User: The target is an antibiotic biosynthesis monooxygenase from Lichenihabitantaceae.

Target sequence: MALFGIMALCATVSMAQAAEPVTVMTLIDAIPDQFVPQNEEKAQALLKQMNSDTQGEPGLVSFTILRETVHPNHFALLELWKSEGDFAKHLEAVHTRKFRNDLQPLIGSPYDTIVTTAMQ

Starting nanobody: QVQLQESGGGLVQAGGSLRLSCAASGRTSGIKAVGWFRQAPGKEREFVAAVLWRSGITYYADSVKGRFTISRDNAKNTVFLQMNSLKPEDTAVYYCAGYLLDSSPSPKRDITYWGKGTQVTVSS

Predicted starting complex, target first:
């Protein structure tokens, strides 16, 4: 009785760890409109398209586009995924690769993507 | 600090050509874009052309597309503006500007450095 319960508890813990949610932050610093006319508008449109294209993907919980208050040409994507595996599949999607390519003419340096888990 | 020095301005007949140079010196490793701007008497400074430093992608104002070419000498931190088919309307002081993103630990700073300008005069 107790021996079987211990085995079941160990298996349950293992499976729970494999499905841990992730929060993903991507920091995007677009070239300001001064140097690339209408670039901030283009960047916003591209980010909104990325959000729209990502809706309905397995494991997506939320997708939020953020804009820095002091530097309006700086953006962030804040994404919540049910698992790192779901995010990994998202990275392989055709629309995700297109987004990365379309972003390059709008930025001066590579963007940063940070995959995190919640701390209690 | 970054210093920008323009050269190549002068007087030219309509239909002629000029080549402007912008030499960047100092702490240039943070440059993200370099652009040319111009200001005619009584007008606001306007965008002419820009080149993104890493990708080499270029942008032009509609008024200069097909006539002006921006380029970069990778070895010398120098940006050029080739101006062909010049018109009297192109008469202005031309400024070189560099956009830098200082990504030091915190906070990030968007910094623009300006050259002193070079006069271009196109006579009819």
């Amino acid at each position: 009785m107790a021996l079987f319960g211990i085995m079941a508890l160990c298996a349950t813990v293992s499976m729970a760890q494999a499905a841990e949610p992730v929060t993903v932050m991507t920091l995007i610093d677009a070239i300001p409109d001064q140097f690339v006319p209408q670039n901030e508008e283009k960047a916003q449109a591209l980010l909104k398209q990325m959000n729209s294209d990502t809706q309905g993907e397995p494991g997506l919980v939320s997708f939020t586009i953020l804009r820095e208050t002091v530097h309006p040409n700086h953006f962030a994507l804040l994404e919540l995924w049910k698992s790192e595996g779901d995010f990994a599949k998202h990275l392989e999607a055709v629309h995700t690769r297109k987004f990365r390519n379309d972003l390059q003419p709008l930025i001066g340096s590579p963007y940063d993507t940070i995959v995190t888990t919640a701390m209690q | 600090q970054v210093q920008l020095q323009e050269s190549g301005g002068g007087l030219v007949q309509a239909g002629g050509s000029l080549r402007l140079s912008c030499a960047a010196s100092g702490r240039t490793s943070g440059i993200k874009a370099v652009g040319w701007f111009r200001q005619a008497p009584g007008k606001e400074r306007e965008f002419v052309a820009a080149v993104l430093w890493r990708s080499g992608i270029t942008y032009y104002a509609d008024s200069v597309k097909g006539r002006f070419t921006i380029s970069r000498d990778n070895a010398k931190n120098t940006v050029f503006l080739q101006m062909n088919s010049l018109k009297p309307e192109d008469t202005a002081v031309y400024y070189c500007a560099g956009y830098l993103l200082d990504s030091s630990p915190s906070p990030k700073r968007d910094i623009t450095y300006w050259g002193k300008g070079t006069q271009v005069t196109v006579s009819s």

Where does the binder sit?

Expert: Mostly on target loops: the largely hydrophobic stretch from I31 to P37, the region from Q104 to P110, and a polar patch of D29, H71, N73 and H74. Numbering runs sequentially along each chain, without an antibody scheme. All structures and outcomes here are computed, so experiments might disagree.

User: Binder G98 grazes target F35, and binder K108 forms a salt bridge with target D29. Is the G98S, K108L variant predicted to bind better, worse or the same?

Expert: About the same, so the start remains the working design. S98 still grazes target F35, and L108 only brushes target H71. The salt bridge seems dispensable.

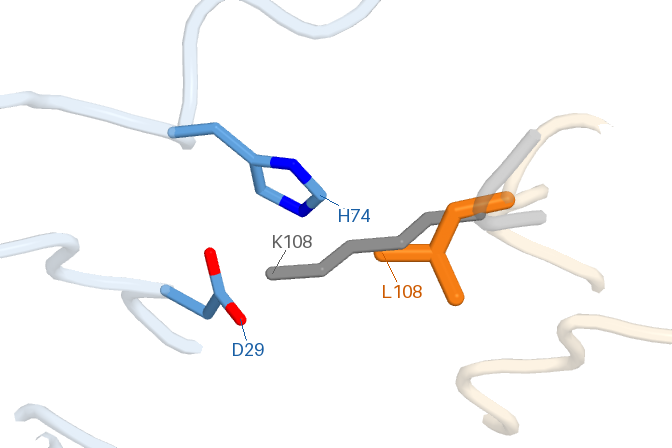
K108L near target D29 and H74, with the old side chain gray, the new one orange and target residues blue. Only one of the repeated predictions is pictured each time, with dashes for its possible hydrogen bonds; the text goes by what most predictions agree on, which may be fewer bonds.

User: Binder I111 has no lasting target contact. Does I111M leave predicted binding intact?

Expert: Yes, essentially untouched, and it is not kept. M111 also stays clear of the target. Binder K32 replaces K108 as the salt bridge partner of target D29, perhaps offsetting contacts lost elsewhere.

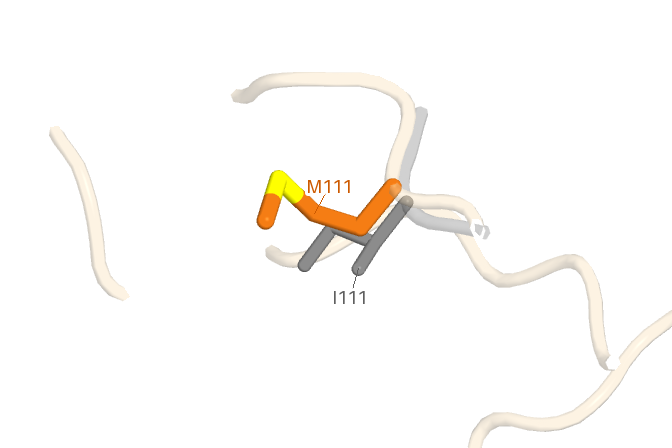
I111M, with no target residue close enough to draw.

User: Binder L52 rests on target I31, and binder L101 on target D29. Is predicted binding lower or higher after L52M and L101N?

Expert: Far lower, so both are dropped. No reliable pose emerges to explain it, and neither substitution can be blamed alone.

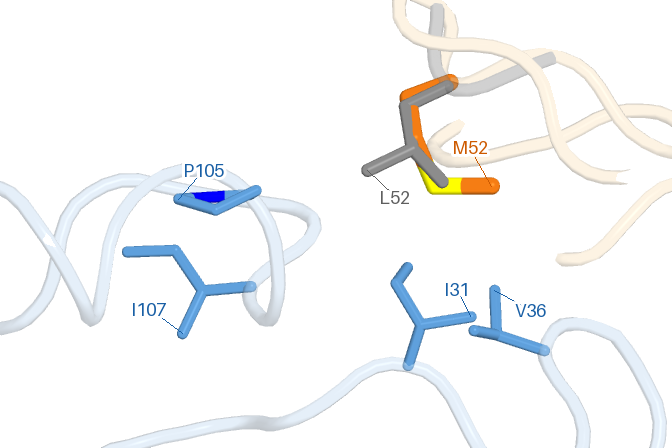
L52M near target I31, V36, P105 and I107.

User: Binder Y99 lies against target I31, P32 and F35. Would the binder bind better or worse after Y99N?

Expert: Neither; it is predicted to be similar, and Y99 stays. N99 keeps target P32 and F35, while binder K32 picks up target I31 and D29. The aromatic ring appears unnecessary.

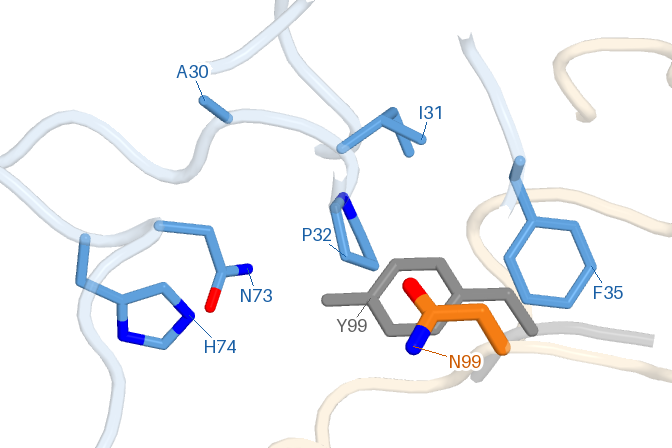
Y99N near target I31, P32 and F35.

User: Binder L52 touches target I31, and binder G98 skims target F35. Is the L52R, G98A variant better, worse or the same as the working design?

Expert: Far worse in the prediction, with no dependable pose, so it is discarded. A charge may suit this hydrophobic spot poorly. Both variants replacing L52 fare badly, though each carries another substitution.

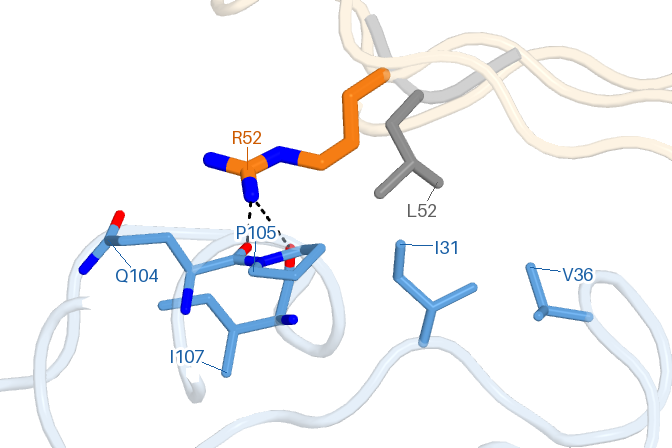
L52R near target I31, V36, P105 and I107.

User: Binder R54 contacts target P110, and binder A97 target F35. Binder D110 touches target H71 and hydrogen-bonds to N73 and H74. Do R54L, A97W and D110Y leave binding intact?

Expert: No, they severely impair predicted binding and are not kept. The pose is uncertain. Tryptophan might crowd target F35, or tyrosine might disrupt the hydrogen bonds, but the effects cannot be separated.

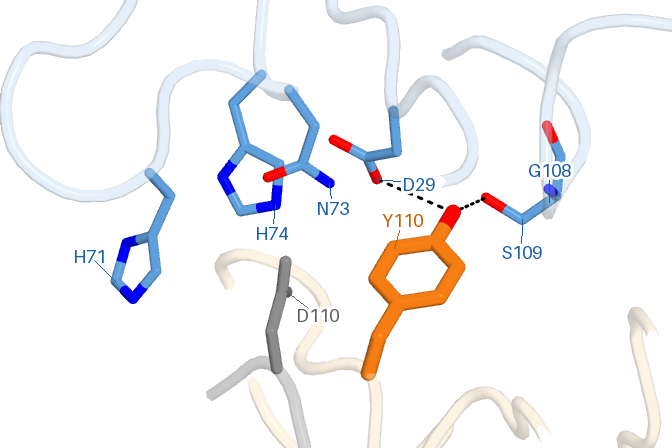
D110Y near target D29, H71, N73 and H74.

User: Binder I57 sits on target P105, and binder Y99 on target I31, P32 and F35. Is predicted binding lower or higher after I57L and Y99L?

Expert: Higher, and this becomes the working design. L57 keeps target P105, and L99 keeps target P32 and F35. Target D29 now pairs with binder K32 instead of K108, though it also lies near the like charge of binder D110. This variant alone cannot tell which leucine helps.

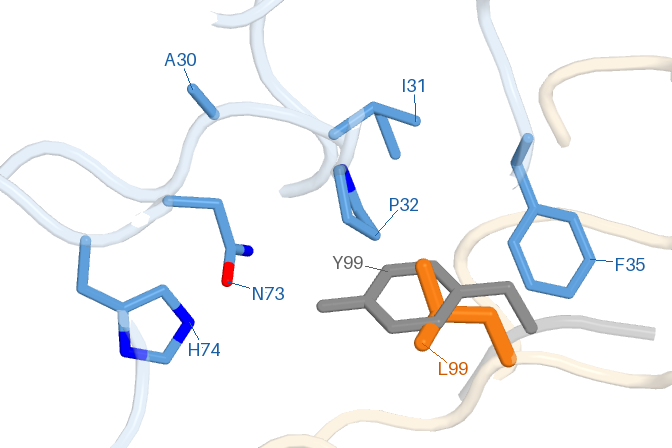
Y99L near target I31, P32 and F35.

User: Binder L99 touches target P32 and F35, binder D110 hydrogen-bonds to target H71, N73 and H74, and binder I111 has no steady partner. Would binding be better or worse after L99Y, D110F and I111M?

Expert: Far worse, by prediction, so the working design stands. Y99 hydrogen-bonds to target D29, N73 and H74, F110 leans on target D29, and M111 reaches target H71. These contacts apparently cannot replace the aspartate's network.

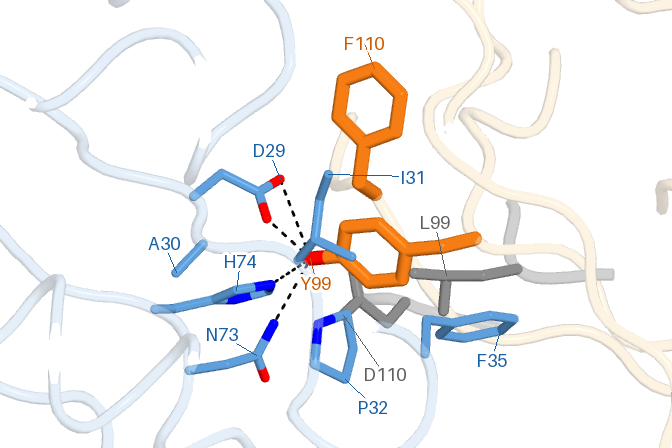
L99Y and D110F near target D29, F35, N73 and H74.

User: Binder S55 and I111 lack stable contacts, while binder L99 meets target P32 and F35. Is the S55D, L99Y, I111M variant better, worse or the same?

Expert: It is computed to be far worse and is set aside. The pose shifts, and binder K32 loses its salt bridge. D55 finds no partner, Y99 hydrogen-bonds to target A30 and N73, and M111 touches target H71. The shift may be the cost, but its cause is unclear.

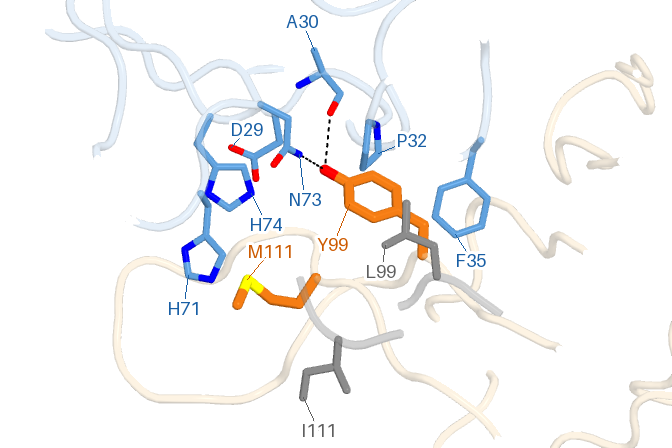
L99Y and I111M near target A30, F35, H71 and N73.

User: Does L99Y alone, replacing that leucine against target P32 and F35, leave binding intact?

Expert: No, it impairs predicted binding, so L99 stays. Tyrosine adds contact with target I31 and a hydrogen bond to N73, while binder K32 loses its packing against target D29. Leucine may offer hydrophobic contact without excess bulk, whereas the earlier asparagine is compact but polar.

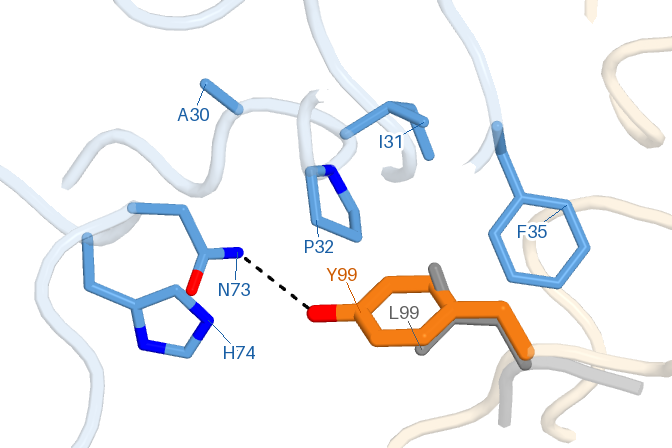
L99Y near target I31, P32, F35 and N73.

User: Binder D110 hydrogen-bonds to target H71, N73 and H74. Is predicted binding lower or higher after D110F alone?

Expert: Far lower, and it is rejected. F110 lies instead against target D29 through P32 and G108. The hydrogen bonds vanish, as does binder K32's salt bridge, suggesting that this patch needs a polar partner.

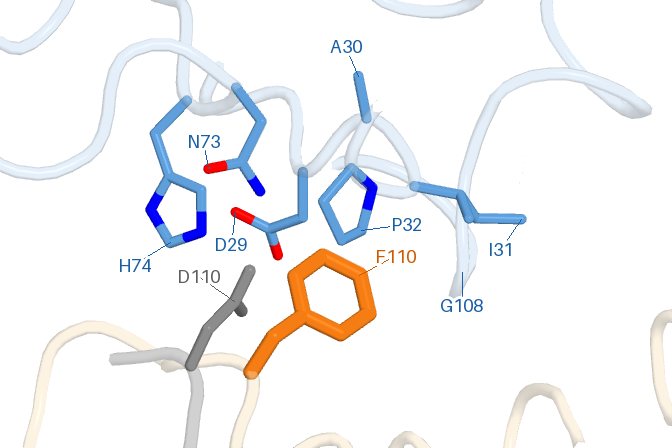
D110F near target D29, P32, N73 and H74.

User: The binder's own P105, in CDR3, makes no persistent target contact. Would binding be better or worse after P105S?

Expert: Better, according to the prediction, and it joins the working design. S105 makes no steady contact either, so the contacts do not explain the gain.

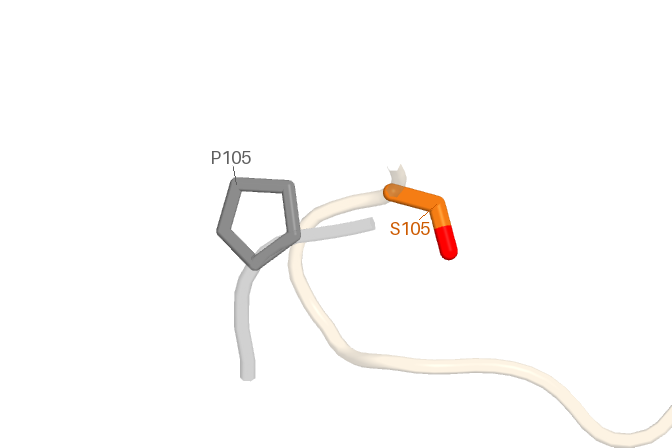
P105S, with the old binder laid onto the new pose and no target residue close enough to draw.

User: Binder A33 touches target F35, binder L99 target P32 and F35, and binder D110 the polar patch. Is the A33V, L99Y, D110F variant better, worse or the same?

Expert: Worse, as modelled, and it is not carried forward. V33 adds target I31 and Y99 hydrogen-bonds to the patch, but F110 only grazes target D29. L99Y and D110F each hurt alone, so they probably account for the decline.

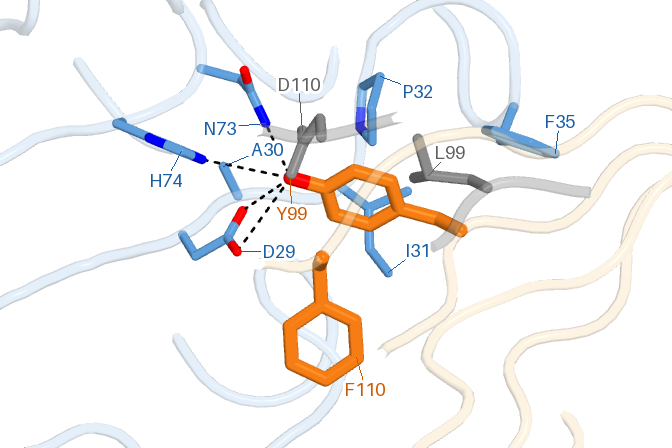
L99Y and D110F near target D29, P32, N73 and H74.

User: Binder A33 meets target F35, binder L57 meets target P105, and binder D110 holds the polar patch close to target D29. Do A33V, L57F and D110E leave binding intact?

Expert: Yes, and they improve predicted binding, giving a new working design. V33 adds target I31, and F57 spans target Q104 and P105. E110 keeps the hydrogen bonds without the close approach to target D29. Broader packing and less repulsion may both help, though no substitution is isolated.

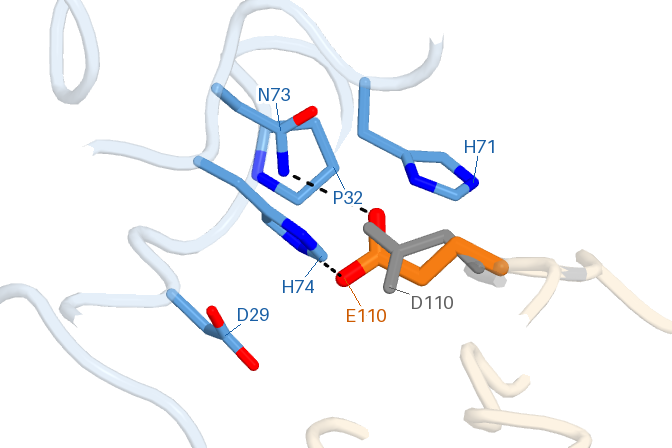
D110E near target D29, H71, N73 and H74.

User: Binder V33 contacts target I31 and F35, binder R54 target P110, and binder L99 target P32 and F35. Is predicted binding lower or higher after V33M, R54M and L99Y?

Expert: Far lower, with no trustworthy pose, so none is kept. Larger side chains at binder 33 and 99 might crowd target F35, and losing the arginine could also matter.

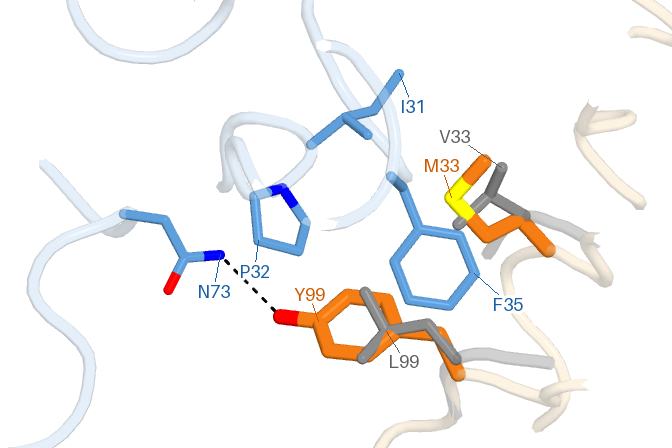
L99Y and V33M near target I31, P32, F35 and N73.

User: Binder F57 covers target Q104 and P105. Would the binder bind better or worse after F57Y?

Expert: Neither; binding is expected to be similar, and F57 stays. Y57 covers the same residues, so the hydroxyl seems to add little.

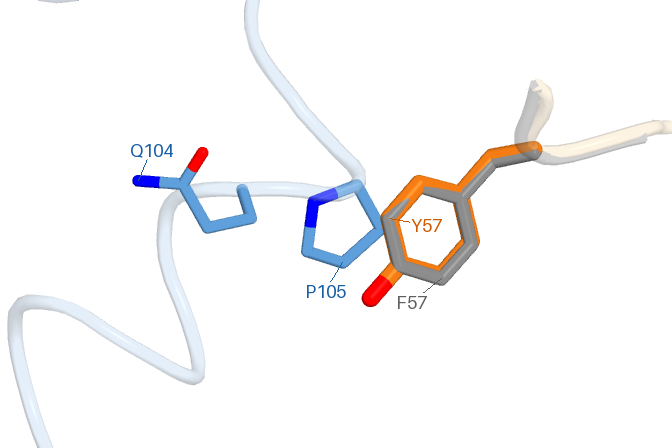
F57Y near target Q104 and P105.

User: Which design comes out best overall?

Expert: The one carrying A33V, I57F, Y99L, P105S and D110E. It is predicted to bind far better than the start, with a confidently modelled interface.

Final sequence: QVQLQESGGGLVQAGGSLRLSCAASGRTSGIKVVGWFRQAPGKEREFVAAVLWRSGFTYYADSVKGRFTISRDNAKNTVFLQMNSLKPEDTAVYYCAGLLLDSSSSPKREITYWGKGTQVTVSS

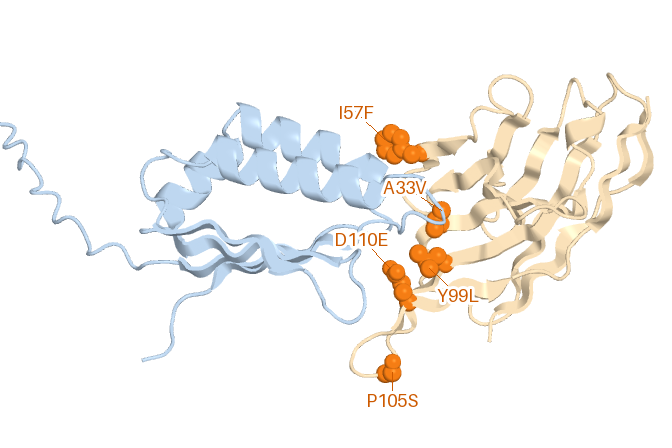
The final complex, with the target pale blue, the binder pale orange and side chains that differ from the start as orange spheres.

User: What does this target want from a binder?

Expert: The predictions favor a largely hydrophobic cradle for target F35, built from binder V33, F37, F47, A97, L99 and T112, with leucine preferred over tyrosine at 99. They also favor an acidic side chain at binder 110, hydrogen-bonding to target N73 and H74.

In the best design, binder L52 and an aromatic residue at 57 cover target P105, whose backbone accepts a hydrogen bond from binder Y59. Binder K32 pairs with target D29, and binder R54 rests on target P110. Serine is favored over proline at binder 105, for reasons the contacts do not reveal.

The predictions argue most clearly against an aromatic ring at binder 110. Replacing binder L52 or R54, or putting bulky residues at 33 or 97, also looks risky, although that evidence comes only from combined substitutions.